# Tuning a minibinder against a putative Rhs family protein

The target is a putative Rhs family protein from Criblamydia sequanensis, possibly a single domain of it.

Target sequence: MLKDGGKNYERFDSVKNLAKELKFTQTTTKHMNNPNRFVPRHILAEAILVGERRVDPQNAKDTIKIVQNFVKNKKNYELNIIYKEADKSILHFHYW

Starting minibinder: GSYPVEVFEVELYPKGGEVVAKVFLIRRLYIQTLRVHYDRKTKEFTITDHPDDPIELTPRVRRVIREAKRSLIALGKKVDAAEANQ

Nothing here was measured in a lab: every structure and every outcome is a computed prediction.

## Variant 1: V5Y/H50Y

Both replacements fall in binder loops, where Val5 grazes the target's Phe12 and His50 rests against the target's Asn73. Predicted affinity is lower than for the starting design.

Tyr50 still lies against Asn73, but Tyr5 finds no stable partner. The binder's Asp52 gains a backbone hydrogen bond to target Lys74, while its Ile26 loses touch with target His42. The larger rings may disturb the fit, though either could be responsible. The starting design remains the current lead.

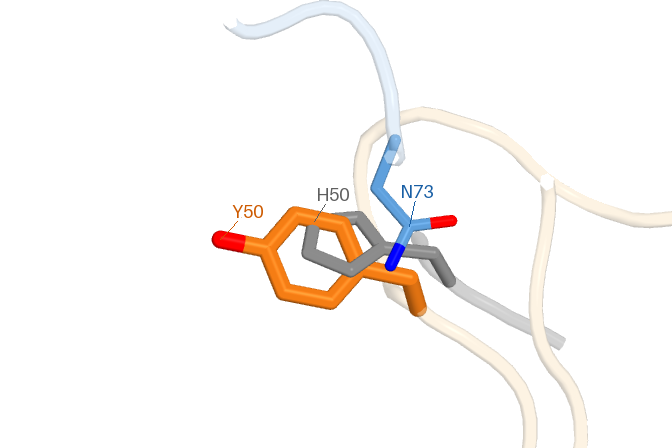
H50Y beside target Asn73, with the old side chain in gray, the new one in orange and target residues in blue. Here and below, any dashes link polar atoms that lie close in one sampled model; the text goes by what most predictions agree on, which may be fewer bonds.

## Variant 2: E9P/D53Y

Glu9, on the binder's first strand, nestles against the target's Pro40, Arg41 and His42, hydrogen bonding to the backbone of the last two and to the His42 side chain. The binder's loop residue Asp53 touches target Asn73 and Lys74. The modelled interaction gets much weaker.

No reliable binding arrangement emerges. Proline cannot supply the carboxylate's hydrogen bonds and tends to disrupt strands, so it is a likely culprit, although Tyr53 may contribute.

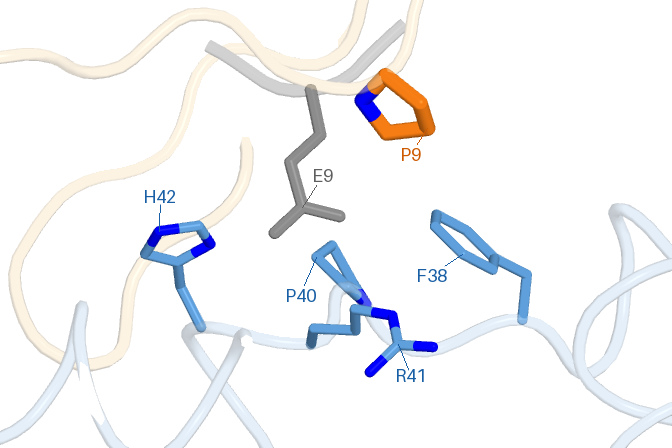
E9P, shown with target Phe38, Pro40, Arg41 and His42.

## Variant 3: L29N/I31L/Q32M

The binder's Leu29 sits in a loop against target Glu46, Gln68 and Phe70. On the third strand, Ile31 contacts target Pro40, Ile43, Phe70 and Lys72, while Gln32 only skims Asn73. Backbone hydrogen bonds tie Leu29 to target Glu46 and Val71, and Ile31 to Val71 and Asn73. This variant underperforms badly in silico.

The binder shifts, keeping its backbone pairing with Val71 and Asn73. Asn29 turns to target Asn69, Leu31 no longer reaches Ile43, and Met32 stays peripheral. Backbone pairing alone seems insufficient without well-fitting hydrophobic side chains around Phe70 and Ile43.

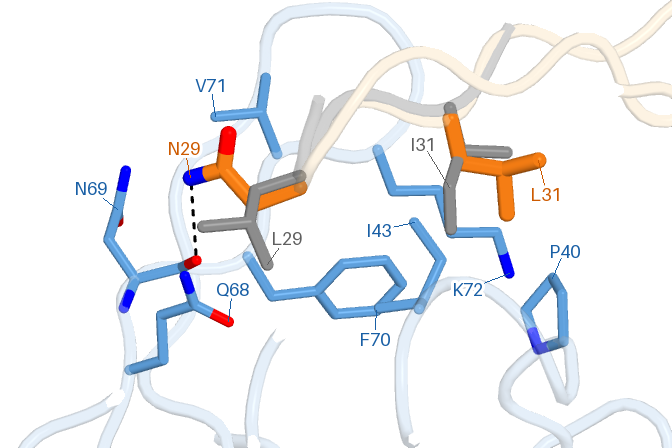
L29N and I31L near target Pro40, Ile43 and the stretch from Gln68 to Lys72.

## Variant 4: V5Y/D52Y

These binder loop residues make only glancing contacts, Val5 with target Phe12 and Asp52 with target Lys74. The result is expected to be a far weaker binder.

The complex cannot be modelled with confidence, and such light original contacts do not explain why. Both variants carrying Tyr5 have fallen behind, but neither tests it alone.

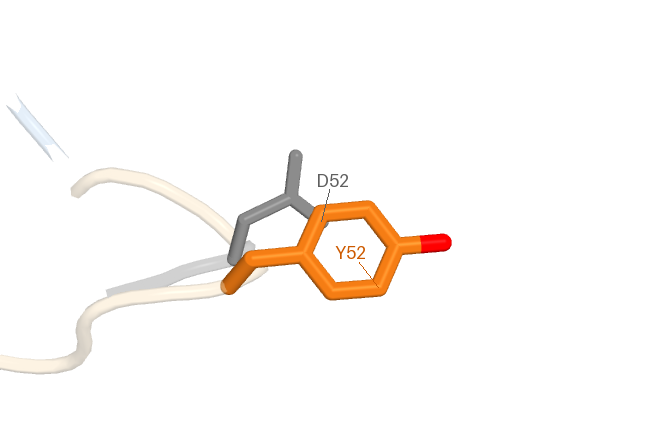
D52Y with the variant laid onto the earlier design's pose, where no target residue is close enough to be drawn.

## Variant 5: F24D/Y30R

Phe24, on the binder's second strand, covers the target's Phe38 and Pro40. Tyr30, on the third, leans on target Val71. Predicted affinity is much lower.

Arg30 keeps the Val71 contact, but Asp24 hardly reaches Phe38 and leaves Pro40 altogether. The binder's Thr33 also loses a hydrogen bond to target Asn73. A small, charged side chain is probably a poor match for two nonpolar rings, and arginine may be unwelcome near the target's lysines.

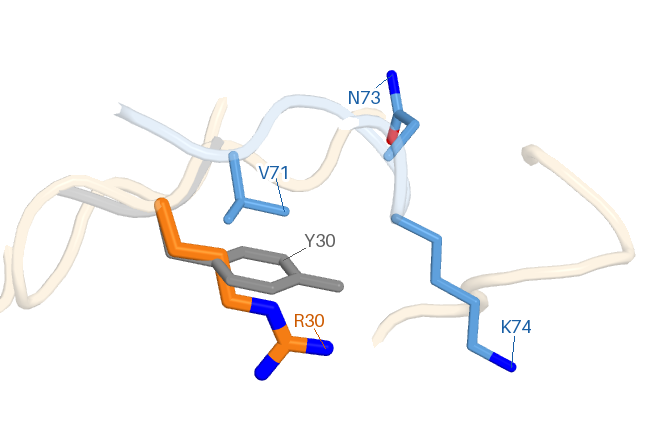
Y30R with target Val71, Asn73 and Lys74.

## Variant 6: Y3F/Y30E

The binder's Tyr3 lies in a loop against target Phe12, and Tyr30 again starts out on target Val71. This pair outperforms the starting design in silico.

The binder settles into a shifted position, where Phe3 has no persistent contact and Glu30 still touches Val71. A negative charge might suit the nearby target Lys72 and Lys74, but no salt bridge appears, so the contacts leave the gain unexplained. Both replacements carry forward in the new current lead.

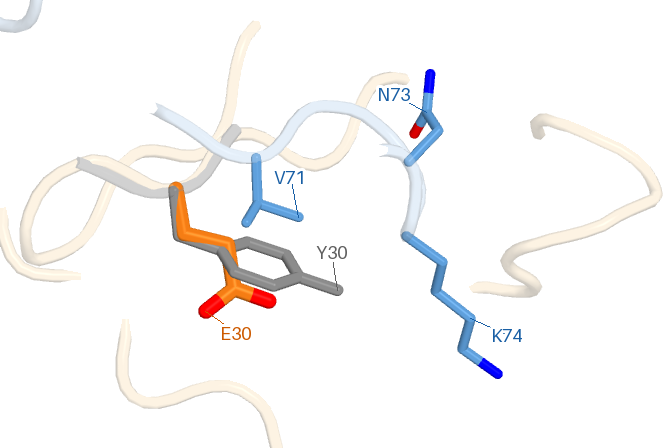
Y30E alongside target Val71, Asn73 and Lys74.

## Variant 7: V5H/K22I

In the current lead, Val5 has no lasting contact with the target. The binder's Lys22, on the second strand, sits close to the target's Lys72, another positive charge. The modelled interaction gets stronger.

The binder shifts again. His5 meets target Phe12, Ile22 brushes target Pro35, and the binder's Glu11 and Tyr13 come to rest on Phe38 and Pro35, respectively. Its Glu6 loses contact with Phe12, and Leu29 loses its hydrogen bond to target Glu46. Relief of charge repulsion and broader packing could both help. This variant becomes the current lead.

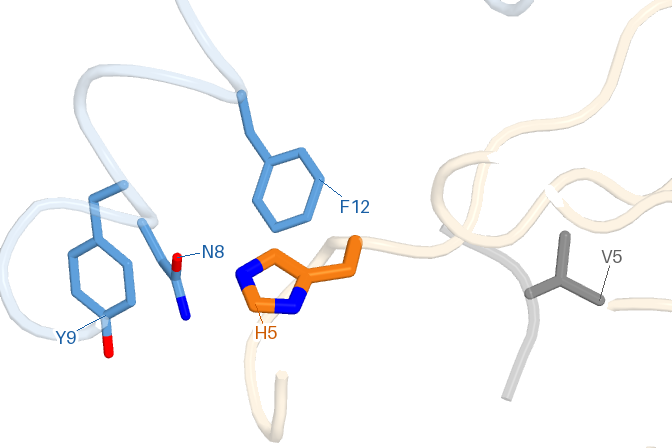
V5H near target Asn8, Tyr9 and Phe12, with the old binder laid onto the new pose.

## Variant 8: I22K/F24R

Two second-strand residues of the binder become positively charged: Ile22, at the edge of target Pro35, and Phe24, over target Phe38 and Pro40. Predicted affinity is far lower than the current lead's.

Lys22 holds no consistent contact, and Arg24 keeps only Phe38. Although the binder's Leu29 regains its bond to target Glu46, its Glu9 pulls away from Pro40 and Arg41. With aspartate and arginine both faring poorly at position 24, this patch appears to prefer an uncharged partner.

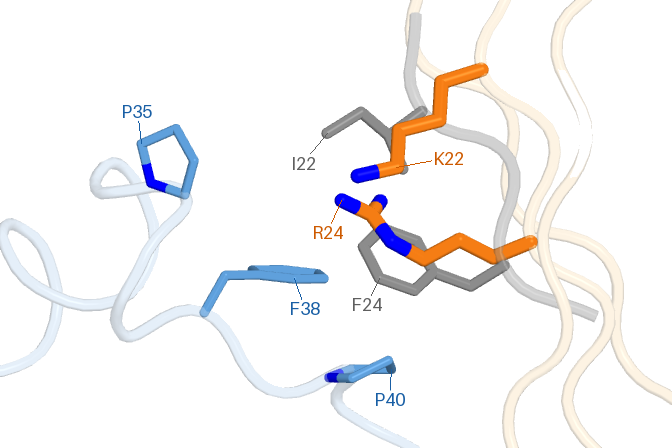
F24R and I22K facing target Pro35, Phe38 and Pro40.

## Variant 9: E9L/E30F

Two binder glutamates turn hydrophobic: Glu9, which hydrogen bonds to target Arg41 and His42, and Glu30, which touches target Val71. The variant is expected to be a weaker binder.

Phe30 preserves the Val71 contact. Leu9 settles on target Phe38 and Pro40 but has no polar group to offer Arg41 or His42. The new packing probably cannot repay the lost hydrogen bonds.

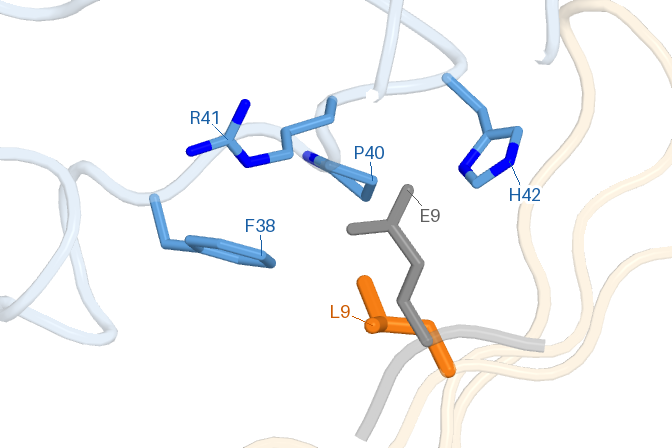
E9L among target Phe38, Pro40, Arg41 and His42.

## Variant 10: V7T/Y13A

On the binder's first strand, Val7 contacts target His42 and Tyr13 contacts target Pro35. The variant underperforms the current lead in silico.

Both contacts survive, so they offer no direct explanation. Threonine is more polar than valine, and alanine gives a proline ring much less surface than tyrosine does, so either could make the packing less effective.

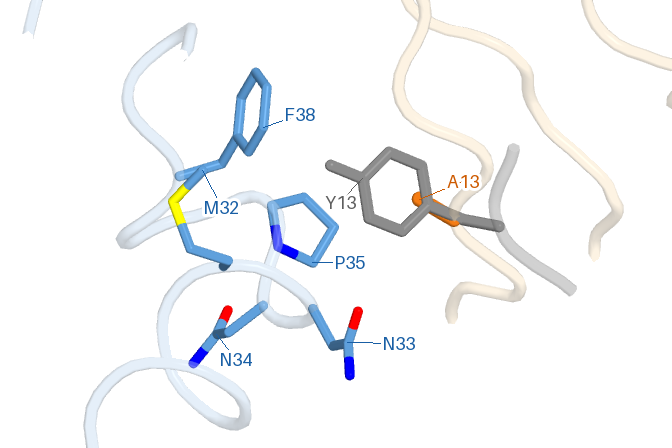
Y13A next to target Met32, Asn33, Asn34, Pro35 and Phe38.

## Variant 11: F24Y/E30Y

The binder's Phe24, on target Phe38 and Pro40, gains a hydroxyl group, and Glu30, on target Val71, returns to tyrosine. Predicted affinity is essentially unchanged.

Tyr24 covers the same two rings, consistent with an aromatic side chain being what matters there. Tyr30 keeps Val71 and hydrogen bonds to the backbone of target Lys74. The binder's Arg28 and Leu29 also pick up bonds to target Asn8 and Glu46, respectively. These additions bring no net gain, and the current lead stays.

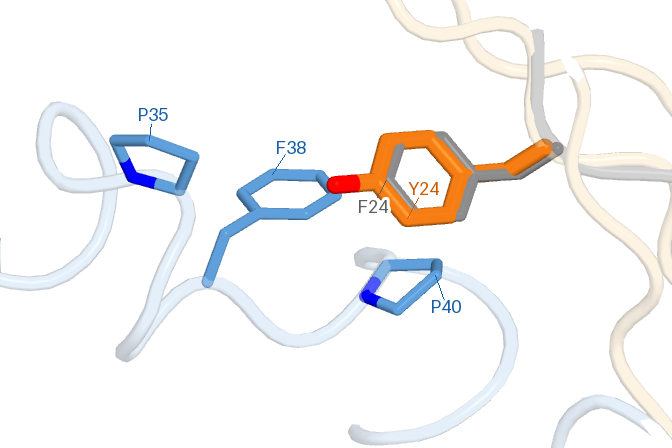
F24Y with target Pro35, Phe38 and Pro40.

## Variant 12: Q32F/D52Y

Both binder residues sit at the margin, Gln32 just reaching target Asn73 and Asp52 just reaching target Lys74. Here the modelled interaction gets weaker.

Phe32 remains marginal, and Tyr52 makes no stable contact. The binder's Asp53 slips off Asn73, while Leu29 recovers its bond to target Glu46. Tyr52 has now appeared in two weaker predictions, suggesting that this loop may prefer the small acidic residue.

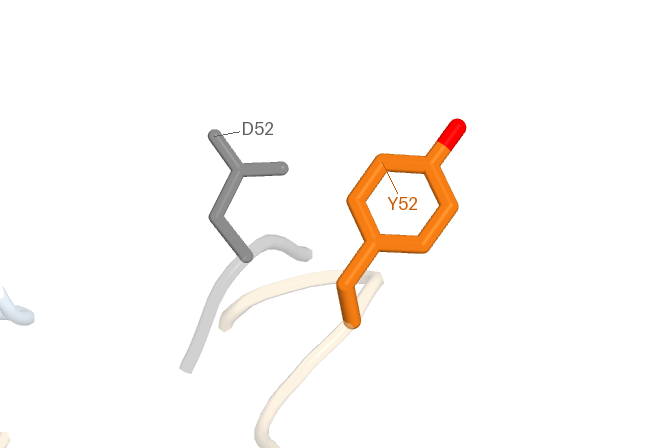
D52Y, with no target residue near enough to be drawn.

## Variant 13: E9Q/D53G

The binder loses two carboxylates: Glu9, bonded to target Arg41 and His42, and Asp53, which lies against target Asn73 and Lys74. Predicted affinity is sharply lower.

Gln9 is nearly the shape of glutamate, yet it only skims target Phe38, Pro40 and Arg41, and the hydrogen bonds disappear. Gly53 has no steady partner. The site seems to need a charged hydrogen bond acceptor at position 9, although a more flexible loop at Gly53 could add to the loss.

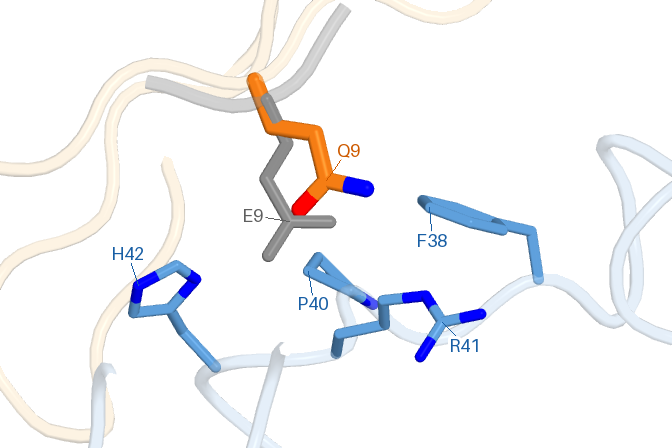
E9Q beside target Phe38, Pro40, Arg41 and His42.

## Variant 14: E11L/Q32Y/L75Y

Glu11, on the binder's first strand, rests on target Phe38 and forms a salt bridge with target Arg41. The binder's Gln32 grazes target Asn73, and Leu75, in its helix, has no regular target contact. This combination is expected to be a stronger binder.

Leu11 gives up the salt bridge but spans target Pro35 and Phe38. Tyr32 remains peripheral, and Tyr75 stays off the interface. The binder's Ile22 now sits more fully on Pro35, Glu6 meets target Phe12 and His50 hydrogen bonds to Asn73, while Asp53 loses its packing against Asn73 and Lys74. Better coverage of the nonpolar patch is a plausible cause, though no replacement is isolated. All three enter the current lead.

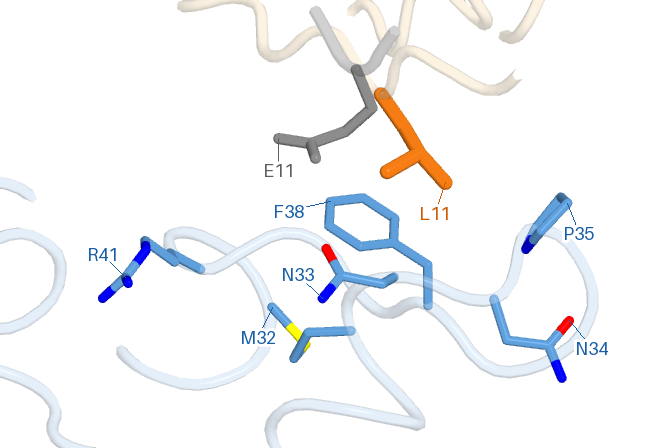
E11L near target Met32 through Pro35, Phe38 and Arg41.

## Variant 15: E9F/R27M

The binder's Glu9 holds its hydrogen bonds to target Arg41 and His42, while Arg27, on the second strand, lightly touches target Ile43 and Glu46. The variant underperforms the current lead by a wide margin in silico.

The binder docks differently, with Phe9 against target Pro40, Ile43, Phe70 and Lys72, and Met27 lacking a stable contact. Phe9 takes over the surface Ile31 had occupied, suggesting that Glu9 helps set the binder's orientation.

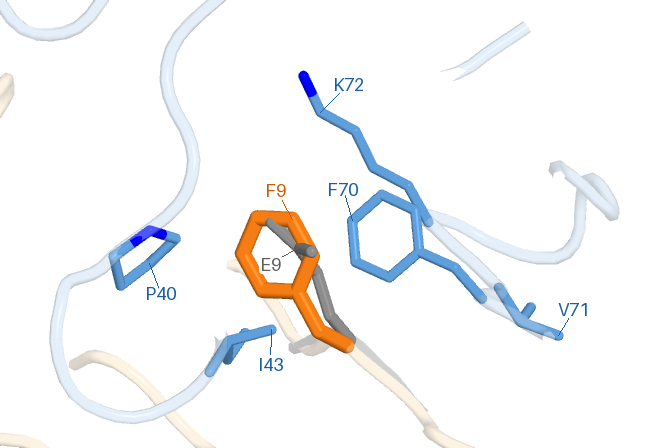
E9F with target Pro40, Ile43, Phe70, Val71 and Lys72, with the old binder laid onto the new pose.

## Variant 16: F24M/L29P

The binder's Phe24 covers target Phe38 and Pro40. Its Leu29 contacts target Glu46, Gln68 and Phe70, with backbone hydrogen bonds to Glu46 and Val71. The modelled interaction gets far weaker.

No trustworthy arrangement is found. Proline lacks a backbone amide hydrogen and restricts the loop's shape, which probably upsets those bonds. Methionine also removes the flat ring at position 24, so the two effects cannot be separated.

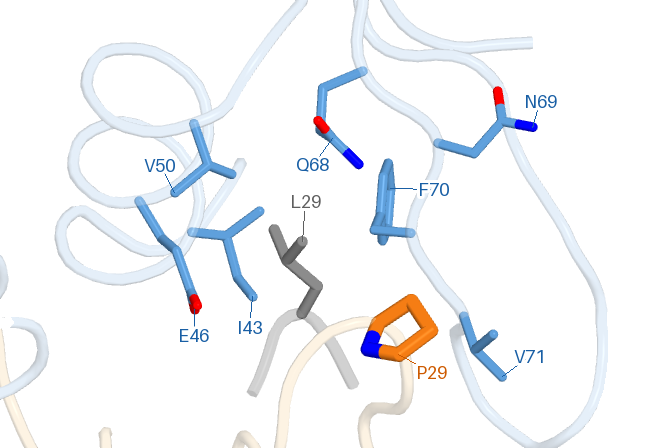
L29P near target Ile43, Glu46, Val50 and Gln68 through Val71, with the variant laid onto the earlier design's pose.

## The final design

Variant 14 is the best overall, carrying Y3F/V5H/E11L/K22I/Y30E/Q32Y/L75Y. Its interface is modelled with confidence, and its predicted affinity is much higher than the starting design's.

Final sequence: GSFPHEVFEVLLYPKGGEVVAIVFLIRRLEIYTLRVHYDRKTKEFTITDHPDDPIELTPRVRRVIREAKRSLIAYGKKVDAAEANQ

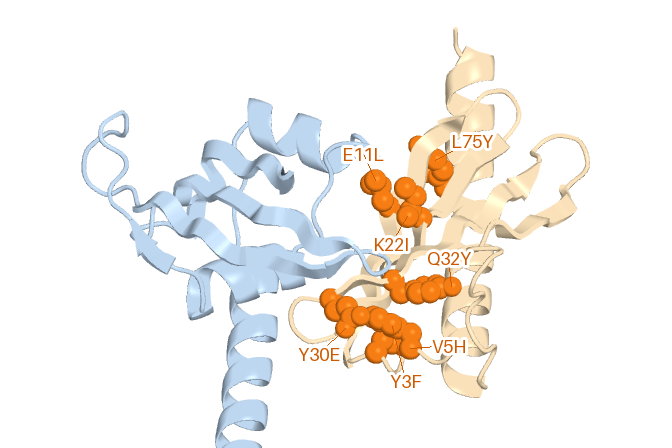
The final complex, with the target in pale blue, the binder in pale orange and side chains that differ from the start as orange spheres.

## What this target wants from a binder

The predictions favor glutamate at binder position 9, bonded to target Arg41 and His42. Every variant replacing it falls behind, even with glutamine, though each carries a second change.

They also favor nonpolar cover for the target's Pro35, Phe38 and Pro40: an aromatic ring at binder position 24, supported by Leu11, Tyr13 and Ile22. The binder's Val7 and Ile26 pack around target His42. Its Leu29 and Ile31 fit against target Phe70 while pairing, backbone to backbone, with Val71 and Asn73. At the rim of the final model, binder Thr33 and His50 hydrogen bond to target Asn73, and Arg28 and Asp53 form salt bridges with target Glu46 and Lys74, respectively. Binder position 30 looks more permissive, accommodating glutamate or tyrosine.

On the binder, the predictions argue against a charge at 24, lysine at 22, proline at 9 or 29, and tyrosine at 5 or 52. Since replacements were always tested in combination, these are patterns across variants rather than isolated effects.